# Reading an antibody interface on rabphilin-3A

The target is a C2 domain of rabphilin-3A, a vertebrate protein associated with synaptic vesicles. The binder is an antibody Fv, with its VH and VL chains each numbered sequentially.

Target sequence: GSEANSYDSDQATTLGALEFSLLYDQDNSNLQCTIIRAKGLKPMDSNGLADPYVKLHLLPGASKSNKLRTKTLRNTRNPVWNETLQYHGITEEDMQRKTLRISVCDEDKFGHNEFIGETRFSLKKLKANQRKNFNICLERVI

Starting binder: VH: EVQLVESGGGLVQPGGSLRLSCAASGFDFDMHDMVWVRQAPGKGLEWVAFINDDDNKKYYADTMKGRFTISRDNSKNTLYLQMNSLRAEDTAVYYCTRLNEVINAYDVWGQGTLVTVSS VL: DIQMTQSPSSLSASVGDRVTITCSASSSINYVYWYQQKPGKSPKPWIYRTSNLLSGVPSRFSGSGSGTDFTLTISSLQPEDFATYYCQHNYDVPHTFGQGTKVEIK

Predicted complex (target, then binder):
């Protein structure tokens, strides 16, 4: 876009696509986040490959329980995780008020992770007990 | 308002210890890697230590030689630097700063806290 | 460690002058980052990923370079631009800074 204050100047390039699903199990107060795969991730390290993993943040919130992550996969731009991450103790009020931020990062040995892209989903849009599938293009929002 | 506020600086004798704190507000602290950077009077910026958002990866500049320990308490939105075996060359203003993961720059800095190591 | 060497260490210039600051890395890096610092103040991020201006940075500033050689350019120096500028990499640990370039009024 033309507005430098809103988005990273790299936004014109495709960052990759992410497939995942969400299920709020109302009876058990359990939000299930299945991270399936990504395709076409933009490489971030010098060898043109990524060591990607997915981070979840349940916002707003300040505890370690707000954060979940997948395993890191090695040397791939097309990772397949097929990993279900679960938030426990998630109330109807939480679902009305919170946003799930899902980000794809490239892990390096230094511990400074290279951000690839993200998506955000307002949990109030998720119907209880109904699995919702997503296949989205990753974005960078500054 | 996004803000970082350092505290705990002061005058200490060589060989002494000091613990610096950095209080974060206005952003989701637990989502961000954090860094200590120092600046000796009249000198340039020197990278000191790094801690990732999950408190499981820490890195230090070689000049600290195991004397400094970075830590964080995400429940209190606070970053720490424990400095032991202090030397005169550790005299500096110590800044905490946030690594913005999207742009990979240190985008928020505190005002700094002065540490003076002198007999 | 990757060393970052800035040139010049200081310069004097007049309002309206074109100013160029260079930053050389001891080995190849992906991007350079620039920070502005005024006396008694904390550094501010200025340019990220070599060429991208932070919000609020005037368009007279630009950044370029690749590999080991990078530049920050001010096309027409203004009174508020007198400060010290630091380059930095974050390609590897430690995230070293250049020694700084002090831009002073002539």
């Amino acid at each position: 876009g033309s507005e430098a204050n809103s988005y990273d100047s790299d936004q014109a390039t495709t960052l990759g696509a992410l497939e995942f699903s969400l299920l709020y199990d109302q009876d058990n107060s359990n939000l299930q986040c299945t991270i399936i795969r990504a395709k076409g991730l933009k490489p971030m390290d010098s060898n043109g490959l990524a060591d990607p993993y997915v981070k979840l943040h349940l916002l707003p919130g300040a505890s370690k329980s707000n954060k979940l992550r997948t395993k890191t996969l090695r040397n791939t731009r097309n990772p397949v995780w097929n990993e279900t991450l679960q938030y426990h103790g998630i109330t109807e009020e939480d679902m009305q008020r919170k946003t799930l931020r899902i980000s794809v990062c490239d892990e390096d040995k230094f511990g400074h992770n290279e951000f690839i892209g993200e998506t955000r989903f307002s949990l109030k849009k998720l119907k209880a007990n109904q699995r919702k599938n997503f296949n989205i293009c990753l974005e960078r929002v500054i | 308002e996004v803000q970082l506020v350092e505290s705990g600086g002061g005058l200490v004798q060589p060989g002494g210890s000091l613990r610096l704190s950095c209080a974060a507000s206005g952003f989701d602290f637990d989502m961000h890697d954090m860094v200590w950077v120092r600046q000796a009077p009249g000198k340039g910026l020197e990278w000191v230590a790094f801690i990732n958002d999950d408190d499981n990866k820490k890195y230090y500049a070689d000049t600290m030689k195991g004397r400094f320990t970075i830590s964080r308490d995400n429940s209190k939105n606070t970053l720490y630097l424990q400095m032991n075996s202090l030397r005169a060359e550790d005299t500096a203003v110590y800044y905490c700063t946030r690594l913005n993961e999207v742009i990979n720059a240190y985008d928020v800095w505190g005002q700094g806290t002065l540490v003076t190591v002198s007999s | 460690d990757i060393q970052m060497t800035q040139s010049p260490s200081s310069l004097s210039a007049s309002v309206g002058d074109r100013v160029t600051i260079t930053c050389s890395a001891s080995s190849s890096i992906n991007y350079v980052y620039w920070y502005q610092q005024k006396p008694g103040k904390s550094p501010k991020p200025w340019i990220y990923r070599t060429s991208n201006l932070l919000s609020g940075v005037p368009s007279r500033f630009s950044g370029s370079g690749s590999g080991t050689d990078f530049t920050l350019t001010i096309s027409s120096l203004q009174p508020e631009d007198f400060a010290t500028y630091y380059c930095q990499h974050n390609y590897d640990v430690p995230h070293t800074f250049g020694q700084g370039t002090k831009v002073e009024i002539k």

The site spans several strands and their adjoining loops. On the target's strands, K55, K67 and R101 form a basic patch alongside H57, L59 and F115. Nearby are the stretch from F110 to E114, a loop carrying M44 and D45, and a tail running from R140 to I142.

Every structure and binding outcome here comes from computation, and none has been measured.

## CDR-H3 and the neighbouring VH loops

The first variant is VH D28E+H32Y+E101P. In the starting design, VH D28 rests against target L59 and VH H32 has no consistent contact. VH E101 forms salt bridges with target K55 and R101 and lies against F115.

Bearing these substitutions, the binder is predicted to bind far less strongly, and it cannot be placed reliably on the target. Proline removes the charge and constrains the backbone, either of which could hurt, but the blame cannot be assigned among three changes.

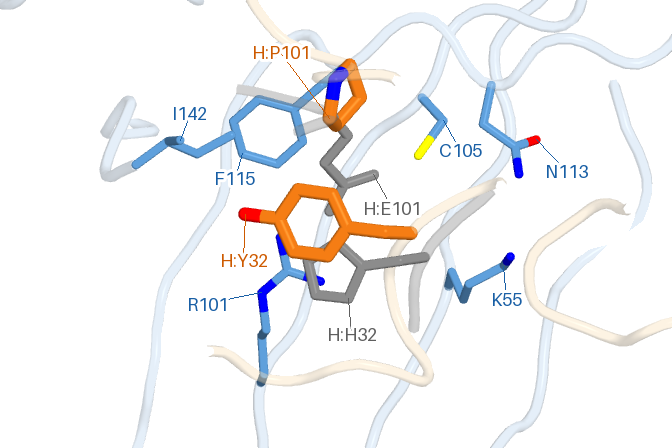
VH E101P and H32Y near target K55, R101 and F115, with old side chains in gray, new ones in orange and target residues in blue. Here and below, any dashes link polar atoms that lie close in one sampled model; the text counts only contacts that most of the models share.

VH F50M changes a CDR-H2 residue that has no lasting contact with the target. Grafting it onto the starting design greatly loosens the predicted grip, and no dependable pose emerges. Contacts do not explain this, though the ring may support the surrounding loops in a way that flexible methionine cannot.

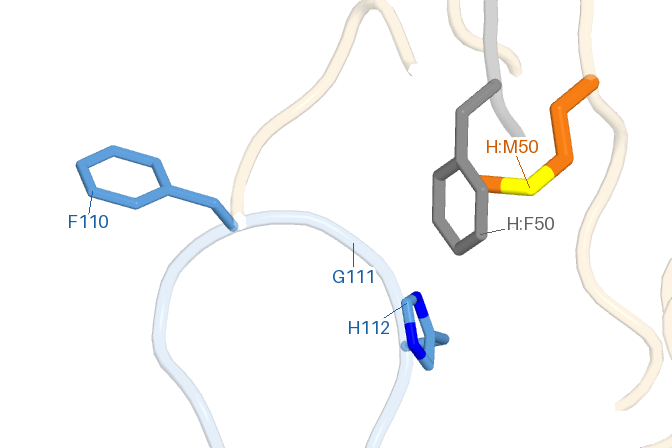
VH F50M with target F110, G111 and H112.

VH E101W replaces only the glutamate that pairs with target K55 and R101. With this change, predicted affinity falls steeply and the binding geometry is uncertain. Tryptophan might in principle stack against target F115, but it is bulky and cannot offset the neighbouring positive charges.

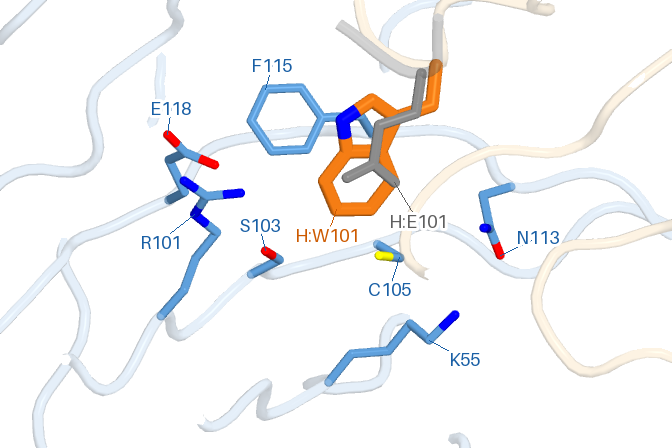
VH E101W among target K55, R101, F115 and E118.

One position along, VH V102N alters the valine lying against target F115 and R140. As a result, much of the predicted affinity is lost, along with any well-defined pose. An aromatic ring and the hydrocarbon part of an arginine probably suit valine better than a polar amide, which must shed water to sit there.

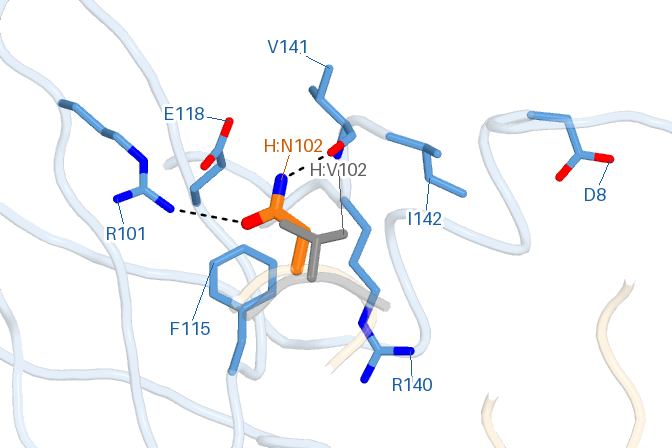
VH V102N beside target F115, R140 and I142.

VH I103T puts a smaller, more polar residue where isoleucine meets target I142. The binder carrying it is predicted to bind with essentially unchanged strength, so it is not kept.

Threonine still meets I142, and in a shifted pose VH V102 does too. VL Y31 gains a hydrogen bond to the target M44 backbone, while VH E101 loses target K55 and approaches the like charge of E118. These gains and losses may roughly cancel.

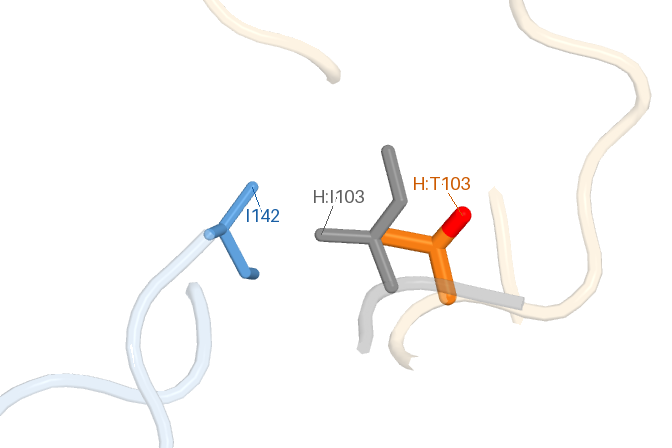
VH I103T next to target I142.

The next variant combines VH E101L+V102R with VL V93I. The two VH residues share target F115 and also engage K55, R101 and R140, while VL V93 has no regular partner.

Adding these substitutions sharply weakens the predicted grip and leaves the pose unresolved. Removing an acid and adding a base beside a positive surface is a plausible cause, although no single change is isolated.

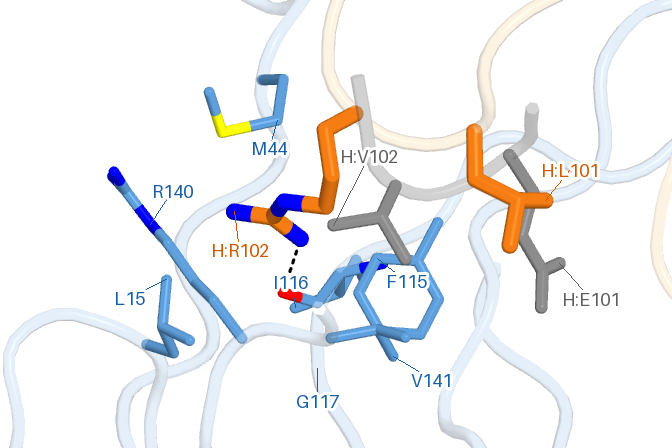
VH V102R and E101L with target M44, F115 and R140.

VH V102Q tries a longer amide in place of the valine against target F115 and R140. Predicted affinity falls, plainly though less severely than with asparagine, and again no placement is trustworthy. Both results suggest that this spot prefers a compact nonpolar side chain.

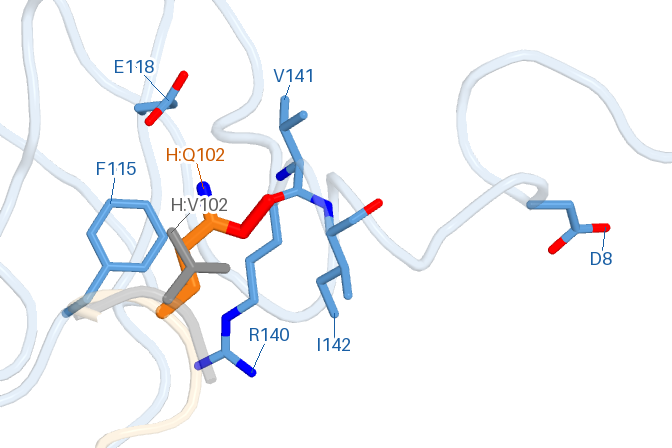
VH V102Q near target F115, R140 and I142.

In VH D28H+F50V+K57Y, the outgoing aspartate leans on target L59, the phenylalanine has no stable contact, and the lysine grazes target G111. As a result of the three changes, a large amount of predicted affinity is lost, with no convincing pose. Losing the VH F50 ring is again a suspect, but the other substitutions may contribute. The starting design remains the best design so far.

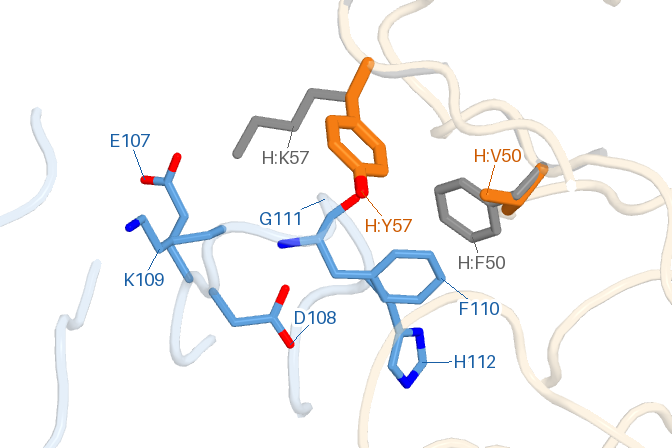
VH K57Y and F50V, laid onto the earlier design's pose, near target D108, F110, G111 and H112.

## The VL loops, from target M44 to H112

VL H95F changes a CDR-L3 histidine that only brushes target H112. Bearing it, the binder is predicted to bind more strongly, and this variant becomes the best design so far.

The phenylalanine settles against target G111. Because glycine has no side chain, it leaves backbone exposed for a flat nonpolar ring to cover. The pose also shifts: VH K57 hydrogen-bonds to the target D108 backbone, and VL Y31 bonds to the M44 backbone and lies against D45. The benefit may come from both the ring and this reseating.

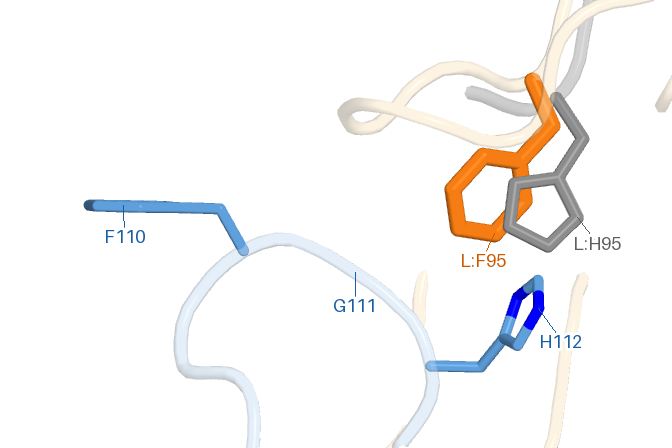
VL H95F beside target F110, G111 and H112.

On that background, VH E101R is combined with VL Y31R+F95Y. These replace the acid facing target K55 and R101, the tyrosine at M44 and D45, and the ring on G111. Grafting them onto the best design so far greatly loosens the predicted grip.

Some new contacts look attractive. VL R31 forms salt bridges with target D45 and E114, and VL Y95 hydrogen-bonds to H112. VH R101 reaches target S103 and E118, but it also sits close to the target's own R101, while VH L99 and N104 lose target H112. Repulsion and lost contacts may outweigh the new pairings.

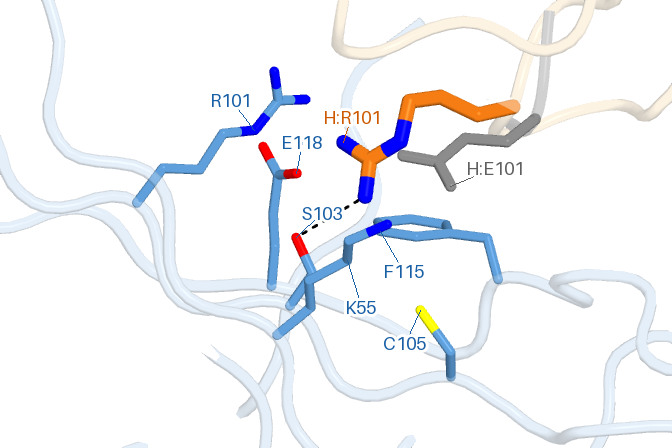
VH E101R among target K55, R101, S103, F115 and E118.

VL Y31R alone tests the position where tyrosine meets target M44 and D45. With this modification, predicted affinity holds about steady, and the variant is set aside.

The arginine again pairs with target D45 and E114. However, the tyrosine's backbone hydrogen bond is gone, as are contacts from VH D30, K57 and L99. The trade appears even, so this substitution alone does not account for the previous drop.

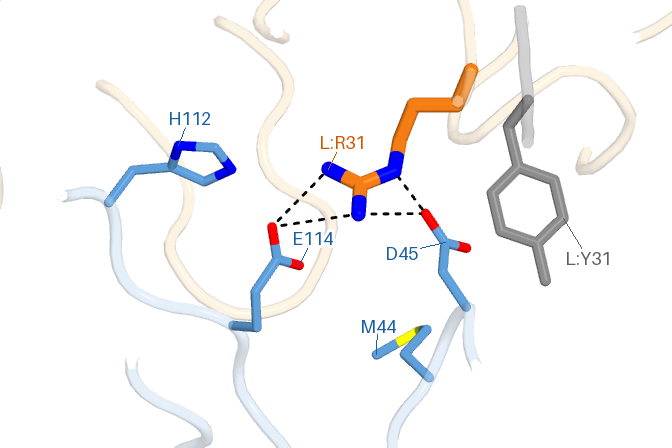
VL Y31R with target M44, D45, H112 and E114.

## VH position 101 and its surroundings

VH E101R is now made by itself, reversing the charge that faces target K55 and R101. As a result, much of the predicted affinity is lost, and the binder finds no reliable pose. This substitution is thus enough to cause a large drop, probably by exchanging attraction for repulsion.

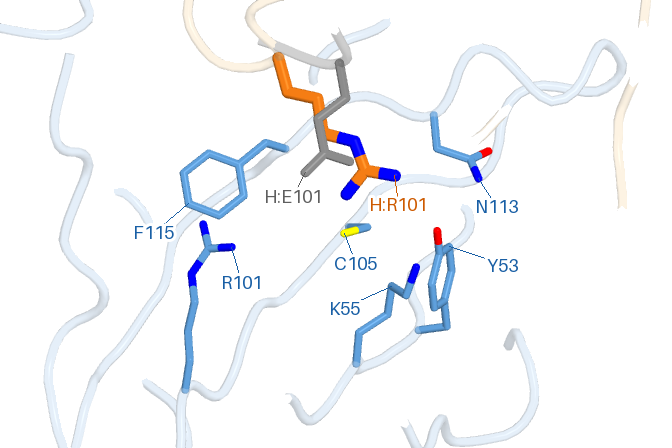
VH E101R near target K55, R101 and F115.

The following variant joins VH D55E+E101R to VL N90D. VH D55 has no persistent contact, VH E101 holds its salt bridges, and VL N90 lies against target H112.

Bearing this set, the binder is predicted to bind far less strongly, with its position on the target uncertain. The other two changes evidently do not rescue the charge reversal, and their own effects cannot be read here.

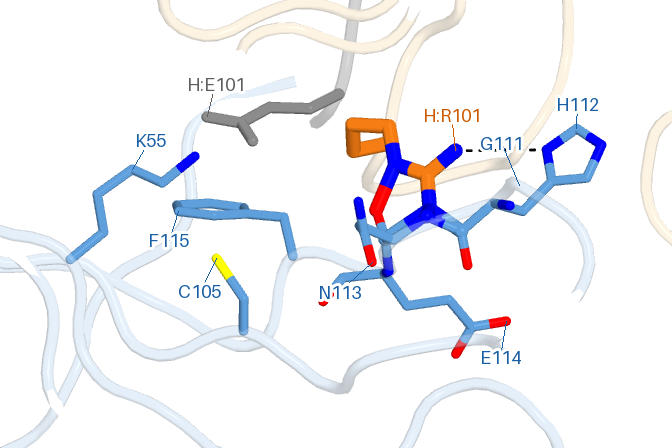
VH E101R with target K55, H112, E114 and F115.

Next comes VH E101R+I103T with VL D92S. Besides the glutamate at the basic patch, this changes the isoleucine on target I142 and an aspartate that skims target F110. Grafting these onto the best design so far leaves the predicted grip about the same, and they are not carried forward.

VH R101 remains near target R101 but hydrogen-bonds to S103 and pairs with E118. VH T103 and VL S92 make only glancing contact. Meanwhile, VH D28 and D54 form salt bridges with target R101 and K55, respectively, perhaps taking over the glutamate's job. The arginine can therefore be tolerated in some settings, though which companion allows this is unknown.

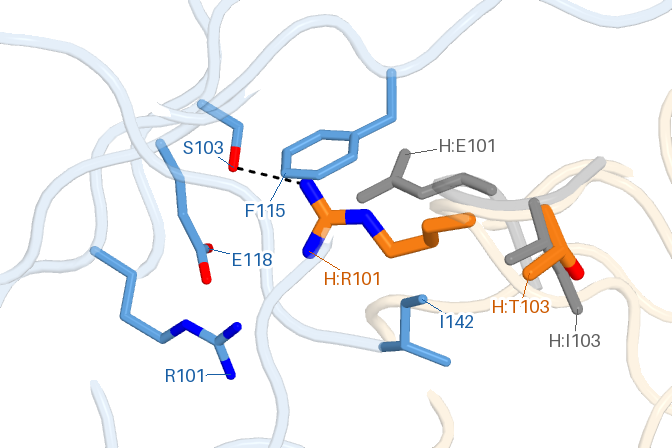
VH E101R and I103T, with the old binder laid onto the new pose, near target R101, S103, F115, E118 and I142.

## CDR-H2 and the charged contacts

VH D53E is combined with VL Y31R+N90D. Beforehand, VH D53 pairs with target K55 and K67, VL Y31 meets M44 and D45, and VL N90 rests on H112. Through these substitutions the predicted affinity rises, and all three join VL H95F in the best design so far.

The longer VH E53 keeps both lysines and adds hydrogen bonds to target H57 and, through the backbone, to K67. VL R31 pairs with target D45 and E114. VL D90 hydrogen-bonds to H112, despite lying near the like charge of E114, which the new arginine may help offset. Since VL Y31R was neutral alone, the gain probably involves one or both of the other changes, but neither is isolated.

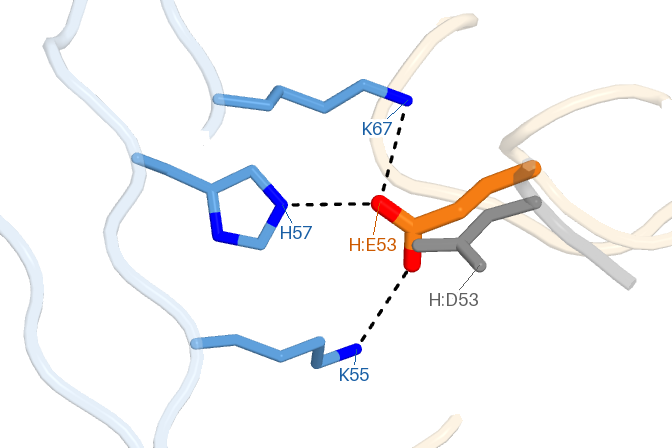
VH D53E beside target K55, H57 and K67.

VH E101R is tried on this background, where the glutamate still pairs with target K55 and R101 and lies against F115. As a result, predicted affinity is clearly lost.

The arginine keeps F115 and pairs with target E118, and VH D54 picks up K55. Yet the new positive charge sits close to both target R101 and R120, a repulsion that these gains apparently fail to cover.

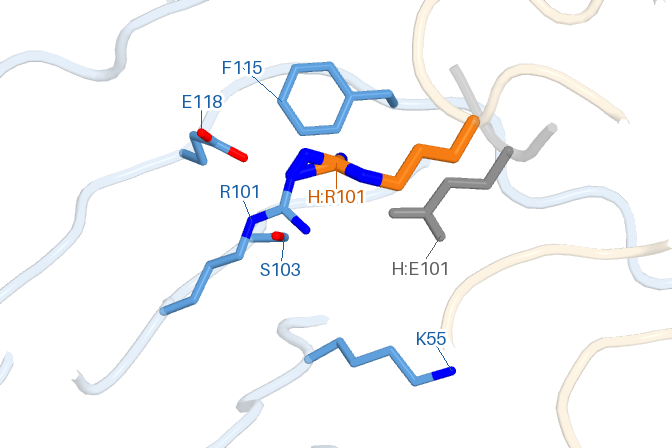
VH E101R among target K55, R101, F115 and E118.

VH E53D+I103T+N104D alters the glutamate spanning target K55, H57 and K67, the isoleucine on I142, and an asparagine loosely adjoining target H112 to E114. Bearing these substitutions, the binder is predicted to bind less strongly, so they are not kept.

VH D53 retains target K55 and the backbone bond to K67, but loses H57 and the K67 salt bridge. VH T103 only grazes I142, and VH D104 meets H112 while bringing another negative charge near E114. Shorter reach and repulsion are both plausible causes.

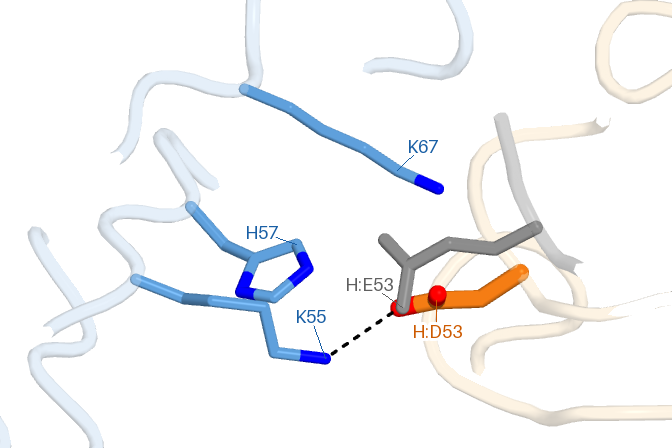
VH E53D with target K55, H57 and K67.

## The assembled interface

The best design overall carries VH D53E and VL Y31R+N90D+H95F. It is predicted to bind far more strongly than the starting design, with moderate confidence in the modelled interface.

Final binder: VH: EVQLVESGGGLVQPGGSLRLSCAASGFDFDMHDMVWVRQAPGKGLEWVAFINEDDNKKYYADTMKGRFTISRDNSKNTLYLQMNSLRAEDTAVYYCTRLNEVINAYDVWGQGTLVTVSS VL: DIQMTQSPSSLSASVGDRVTITCSASSSINRVYWYQQKPGKSPKPWIYRTSNLLSGVPSRFSGSGSGTDFTLTISSLQPEDFATYYCQHDYDVPFTFGQGTKVEIK

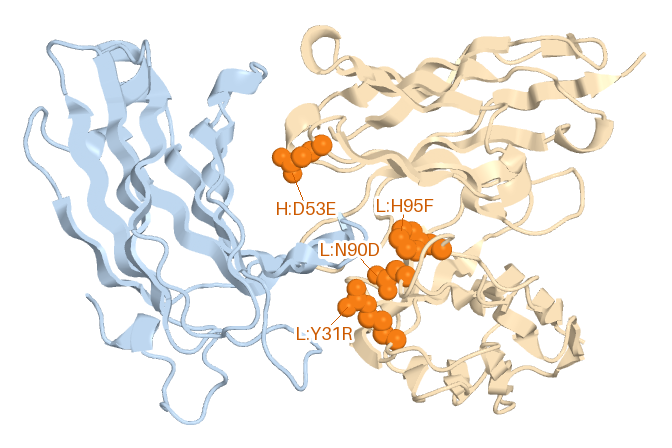
The whole final complex, with the target in pale blue, the binder in pale orange and the side chains that differ from the start as orange spheres.

## What this target wants from a binder

The predictions favor acids facing the target's basic patch: glutamate at VH 101 for K55 and R101, and acids at VH 53 and 54 for K67. The best design has glutamate at VH 53, where it also reaches target K55 and H57, although that choice is never tested alone.

They also favor nonpolar cover beside these charges. VH M31 lies over target H57 and L59, a compact valine at VH 102 suits F115 and R140, and phenylalanine at VL 95 suits the surface around G111 and H112. VH 103, against target I142, is more forgiving and accepts threonine. Arginine at VL 31 complements target D45 and E114, and aspartate at VL 90 bonds to H112, but their predicted benefit appears only in combination with VH D53E.

The predictions argue against polar side chains at VH 102 and against replacing VH F50, even though it makes no steady contact. They also disfavor giving up the acid at VH 101, where arginine at best breaks even. Beside this mixture of charges, a new salt bridge has to be weighed against the like charges it approaches and the contacts it displaces.